Side-chain swaps in a minibinder against a bacterial globin-sensor domain-containing protein

Target, a bacterial globin-sensor domain-containing protein: MNIQLFNFLEDYNAQIVNLLLGKIPRTISAYGRMPRTELKQMIEHLLDGYIDLLVTGQTDALDKVFRYMSRVHAAKKFQISDVLMAILLFPQVIRRLLAEEYADIKGDDAVRKFNQALEQTETTAHRAACTFVDIFQEHINKRIQEHNDYLDQAQQKFGIDLSRFIVFKA

Starting minibinder: PSPEEQAKIDELIKQVGMILDYARKKGMVTEEEGEEIIDYLEEEELLSAVQLLKASIRRAGITARSLIALRMLAQIEARI

All structures and binding effects here are computed, not measured.

1. The first candidate makes the swaps R71A and M72E in the binder's helix 4, where Arg71 forms a salt bridge with target Asp52 and Met72 rests on target Met1, Phe6 and Val55. Owing to these swaps, the complex is predicted to weaken sharply, and no reliable binding mode emerges. Putting a carboxylate on a hydrophobic patch while removing a salt bridge is the likely cost. The starting design remains the current lead.

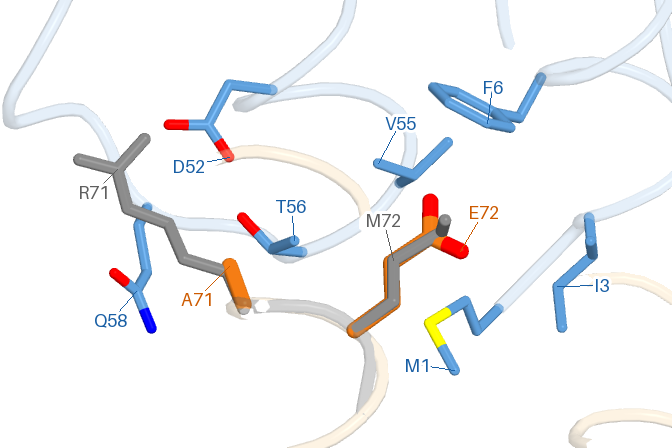
M72E and R71A overlaid on the starting pose near target Met1, Phe6, Asp52 and Val55, with old side chains gray, new ones orange and target residues blue. Throughout, dashed lines are the polar contacts of just the one model drawn; the description keeps to bonds found in a majority of the models.

2. Q15L replaces a helix 1 glutamine lying against target Ile3, and Q75Y a helix 4 glutamine hydrogen-bonded to the backbone of target Thr56. Versus the current lead, this candidate is predicted to be much the weaker binder. Its placement is uncertain; tyrosine may fit poorly beside Thr56, though neither swap is tested alone.

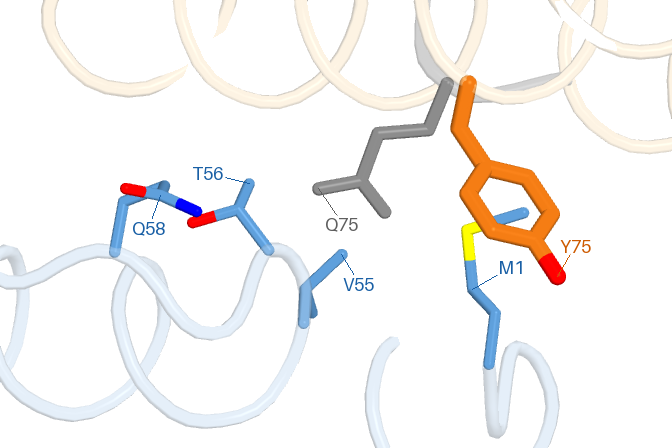
Q75Y beside target Met1, Val55, Thr56 and Gln58.

3. Y22H alters the ring that covers target Phe6 and Glu10, while R71D reverses the charge facing target Asp52. The prediction flags a large possible affinity loss. No convincing complex forms, plausibly because the new aspartate repels Asp52.

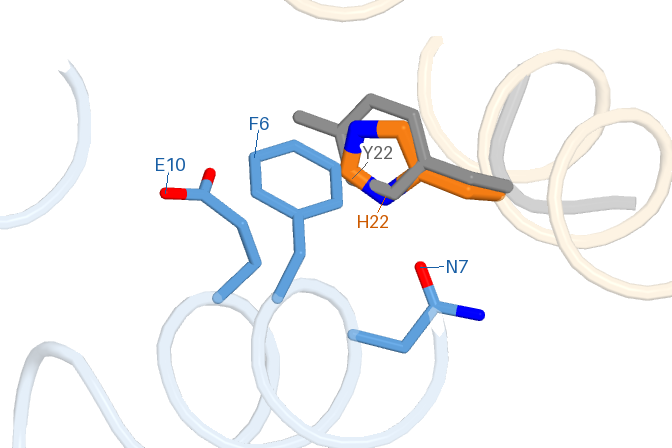
Y22H beside target Phe6, Asn7 and Glu10.

4. K25P replaces the lysine paired with target Asp11, and I76K the isoleucine touching target Met1. With these swaps, the modelled complex weakens greatly and has no dependable geometry. Proline may disturb helix 1 as well as removing the salt bridge, and lysine brings charge to a nonpolar contact.

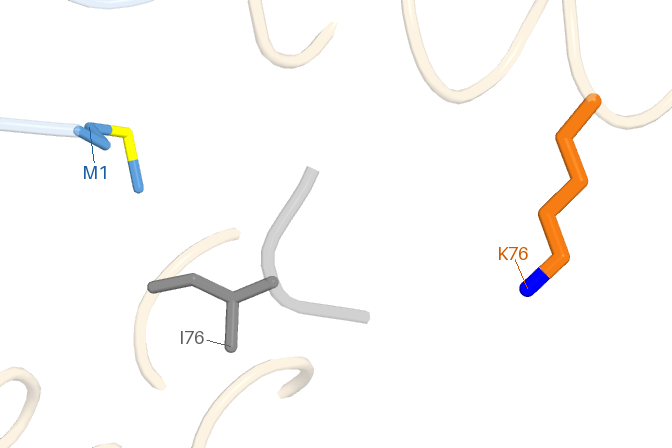
I76K overlaid on the starting pose beside target Met1.

5. M18Y and M72S replace binder Met18, which lies on target Ile3 and Gln4, and Met72, on the target's Met1, Phe6 and Val55 patch. Against the current lead, this candidate is expected to bind far more weakly. It cannot be placed reliably; serine is probably too small and polar for the patch, and tyrosine may crowd Ile3.

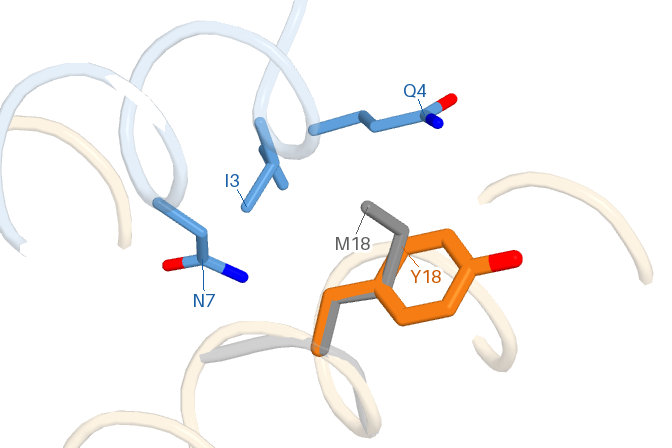
M18Y overlaid on the starting pose near target Ile3, Gln4 and Asn7.

6. S48A changes a helix 3 serine with no lasting target contact, and A64S a helix 4 alanine that grazes target Asp48. The prediction suggests essentially unchanged affinity. Binder Ser64 gains a hydrogen bond to that aspartate, perhaps merely replacing one to water. Neither swap is kept.

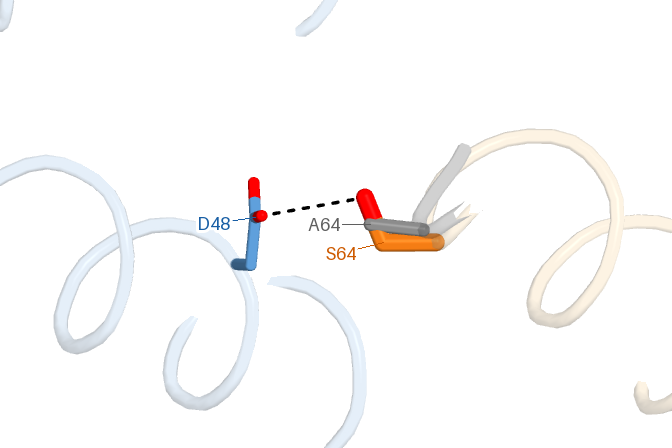
A64S beside target Asp48.

7. Y22D removes the ring over target Phe6 and Glu10, and R65L a helix 4 arginine that pairs with Glu10 and hydrogen-bonds to target Asn13. As a result, the complex is predicted to weaken severely, with no well-defined arrangement. A likely contributor is the new carboxylate near the target's acidic Glu10 and Asp11.

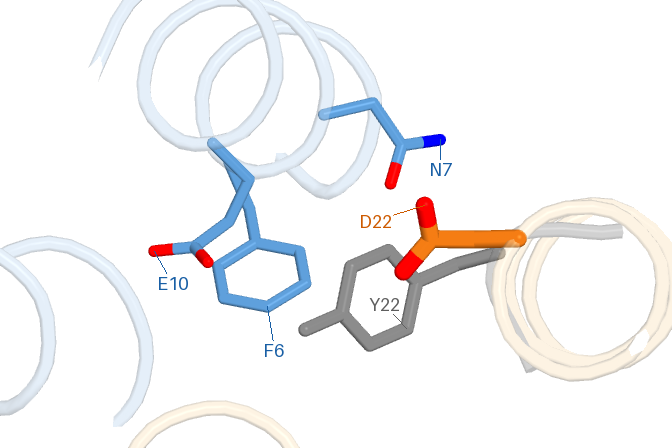
Y22D overlaid on the starting pose near target Phe6, Asn7 and Glu10.

8. R65P and I76P put prolines where the binder meets target Glu10 and Asn13, and target Met1, respectively. Versus the current lead, this is computed to be a far weaker binder. Its position is unresolved. Proline lacks the amide hydrogen a continuing helix needs, so Pro76, late in helix 4, may be especially disruptive.

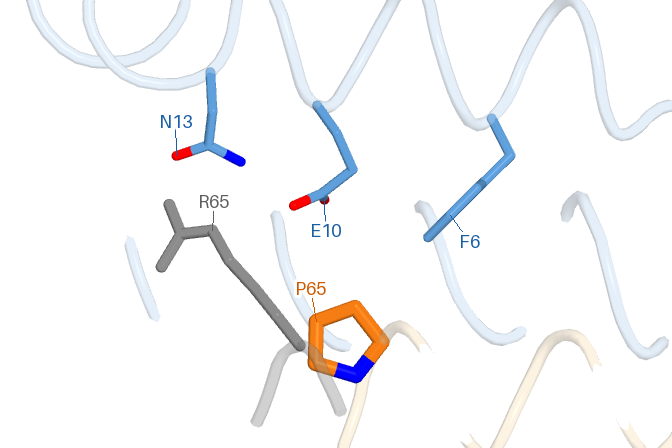
R65P overlaid on the starting pose near target Phe6, Glu10 and Asn13.

9. Q15M changes the glutamine on target Ile3, and Y22Q the tyrosine on target Phe6 and Glu10. The prediction flags a possible affinity gain, and this candidate becomes the current lead. Binder Met15 reaches target Met1 as well as Ile3, while Gln22 lies against target Asn7 and hydrogen-bonds to Asp11. Binder Gln75 also takes over from Ile76 on Met1. Nonpolar now meets nonpolar and polar meets polar, and either match could explain the gain.

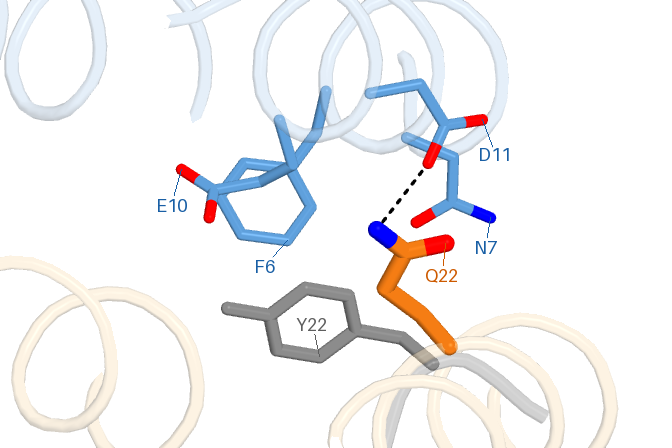
Y22Q among target Phe6, Asn7, Glu10 and Asp11.

10. I19W enlarges a helix 1 residue touching target Ile3, and R65N shortens the arginine now engaging target Glu10, Asn13 and Asp48. Owing to the pair, the modelled complex weakens markedly and loses its defined orientation. Tryptophan may be too bulky, and asparagine probably offers little in exchange for the salt bridges.

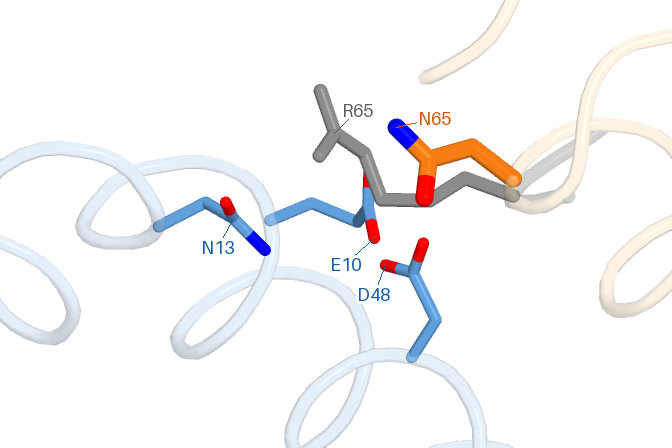
R65N overlaid on the lead's pose near target Glu10, Asn13 and Asp48.

11. M72L changes the methionine on target Met1, Phe6 and Val55, and Q75R the glutamine on target Met1 and Thr56. Relative to the current lead, this candidate is predicted to bind much more weakly. Yet binder Leu72 touches the same patch, and Arg75 hydrogen-bonds to the backbone of target Val55 and Thr56. The contacts do not explain the loss.

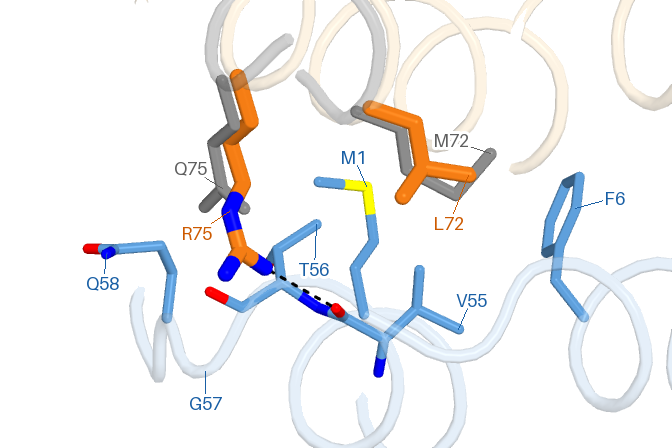
M72L and Q75R near target Met1, Phe6, Val55 and Thr56.

12. R65P removes the arginine engaging target Glu10, Asn13 and Asp48, and A69M lengthens a helix 4 alanine with no consistent target contact. The prediction points to a large affinity gain, making this the current lead. Binder Met69 settles on target Phe6, Pro65 only brushes Phe6 and Glu10, and binder Lys26 picks up a salt bridge to Glu10. Better burial of Phe6 may outweigh the lost arginine, with proline tolerated early in the helix, but the contributions are not separated.

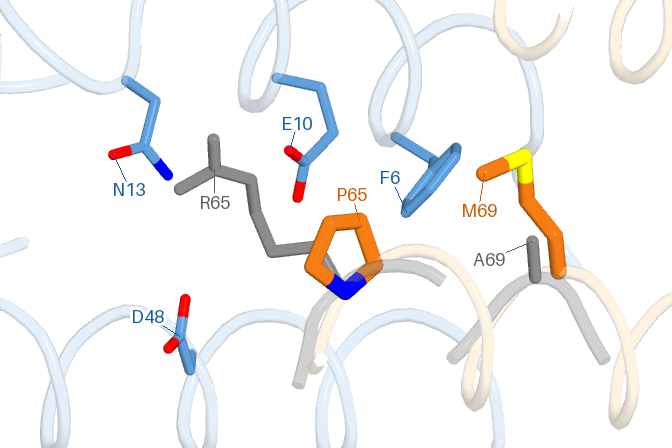
R65P and A69M near target Phe6, Glu10, Asn13 and Asp48.

13. R71K changes the arginine contacting target Asp52, Thr56 and Gln58, and Q75R a glutamine now touching only target Met1. With these swaps, the complex is predicted to strengthen, and both join the current lead. Binder Lys71 keeps the old partners and adds a salt bridge to target Asp60, while Arg75 adds packing and a backbone hydrogen bond at Thr56. Either could help. Tolerance of Arg75 here casts suspicion on Leu72 in candidate 11, although the backgrounds differ.

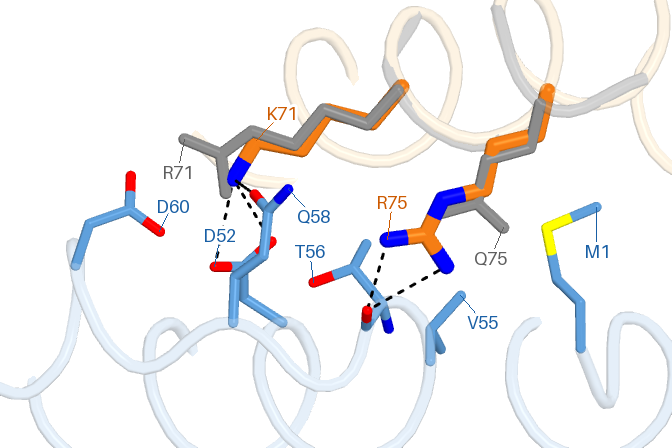
R71K and Q75R near target Met1, Asp52, Thr56, Gln58 and Asp60.

14. K71Q and R75N substitute neutral amides for the lysine bridging target Asp52 and Asp60 and the arginine on target Met1 and Thr56. Versus the current lead, this is expected to be the weaker binder. Binder Gln71 keeps only Thr56 and Asn75 only Met1, so lost charge pairing and hydrogen bonding are the likely cause.

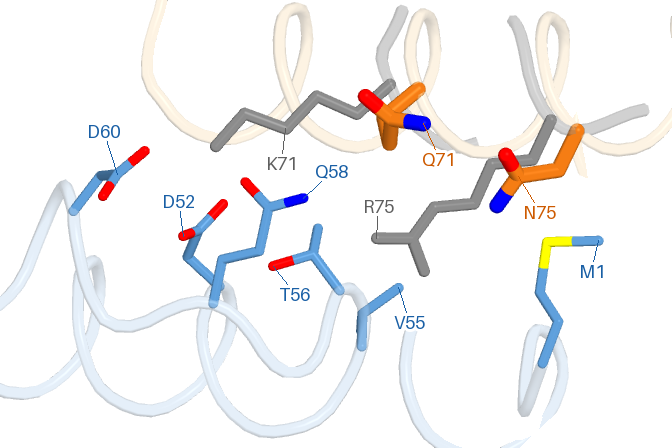
K71Q and R75N near target Met1, Asp52, Thr56 and Asp60.

15. Q22R replaces the glutamine hydrogen-bonded to target Asn7 and Asp11, and R75L the arginine on target Met1 and Thr56. The prediction indicates about the same affinity, and the current lead stands. Binder Arg22 forms a salt bridge with Asp11, while Lys26 loses target Glu10. Leu75 keeps the packing without the backbone hydrogen bond, so gains and losses may cancel.

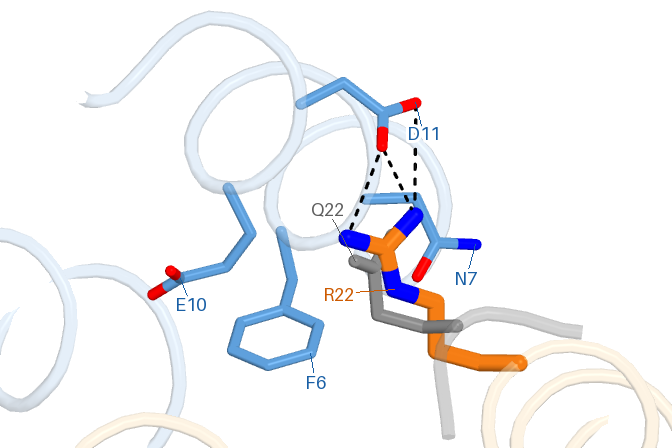
Q22R among target Phe6, Asn7, Glu10 and Asp11.

16. I19M changes the isoleucine on target Ile3, and M72T the methionine on target Met1, Phe6 and Val55. Owing to these swaps, the computed complex weakens drastically, leaving no trustworthy placement. Short, branched threonine probably cannot cover the patch, though binder Met19 may share the blame.

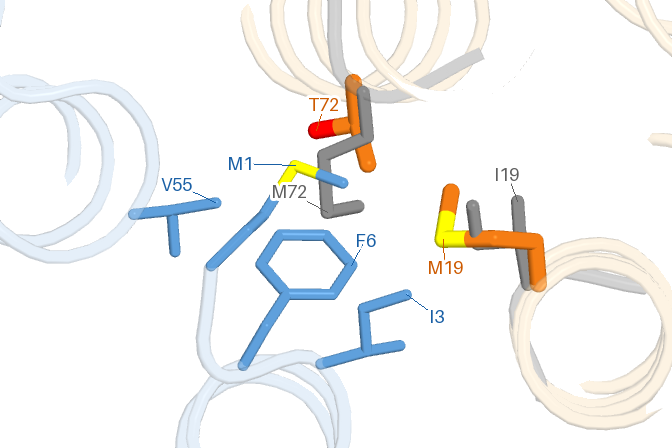
I19M and M72T overlaid on the lead's pose near target Met1, Ile3, Phe6 and Val55.

The best design overall is candidate 13, which carries Q15M, Y22Q, R65P, A69M, R71K and Q75R. Its interface is confidently modelled, and it is predicted to bind far better than the start.

Final minibinder: PSPEEQAKIDELIKMVGMILDQARKKGMVTEEEGEEIIDYLEEEELLSAVQLLKASIRRAGITAPSLIMLKMLARIEARI

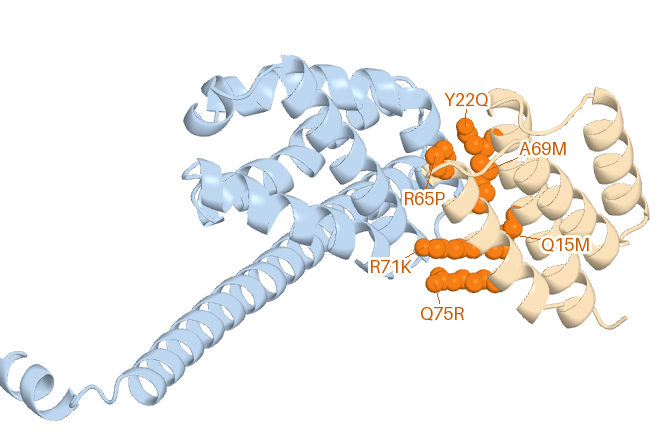
The whole final complex, with the target pale blue, the binder pale orange and side chains that differ from the start as orange spheres.

The predictions favor a binder with a hydrophobic center and polar or basic flanks. In the center, binder Met15, Met18 and Ile19 cover target Ile3, while binder Ile68, Met69, Met72 and Ile76 cover the surface formed by target Met1, Phe6, Ile51 and Val55. Methionine looks preferred at 72: every replacement, even leucine, accompanies a large predicted loss, though always alongside another swap.

On one flank, the models favor a long hydrogen-bond donor at binder position 22 for target Asn7 and Asp11, with binder Lys25 and Lys26 meeting target Asp11 and Glu10. On the other, they favor a positive charge at 71 for target Asp52 and Asp60, and a side chain at 75 that spans target Met1 and Thr56, not necessarily a charged one. Binder Arg65 appears dispensable when Met69 is present. As far as paired swaps can show, the things to avoid are acidic residues facing the target's carboxylates, small or charged residues on its hydrophobic patch, bulky aromatics at binder positions 18, 19 and 75, and prolines at 25 and 76.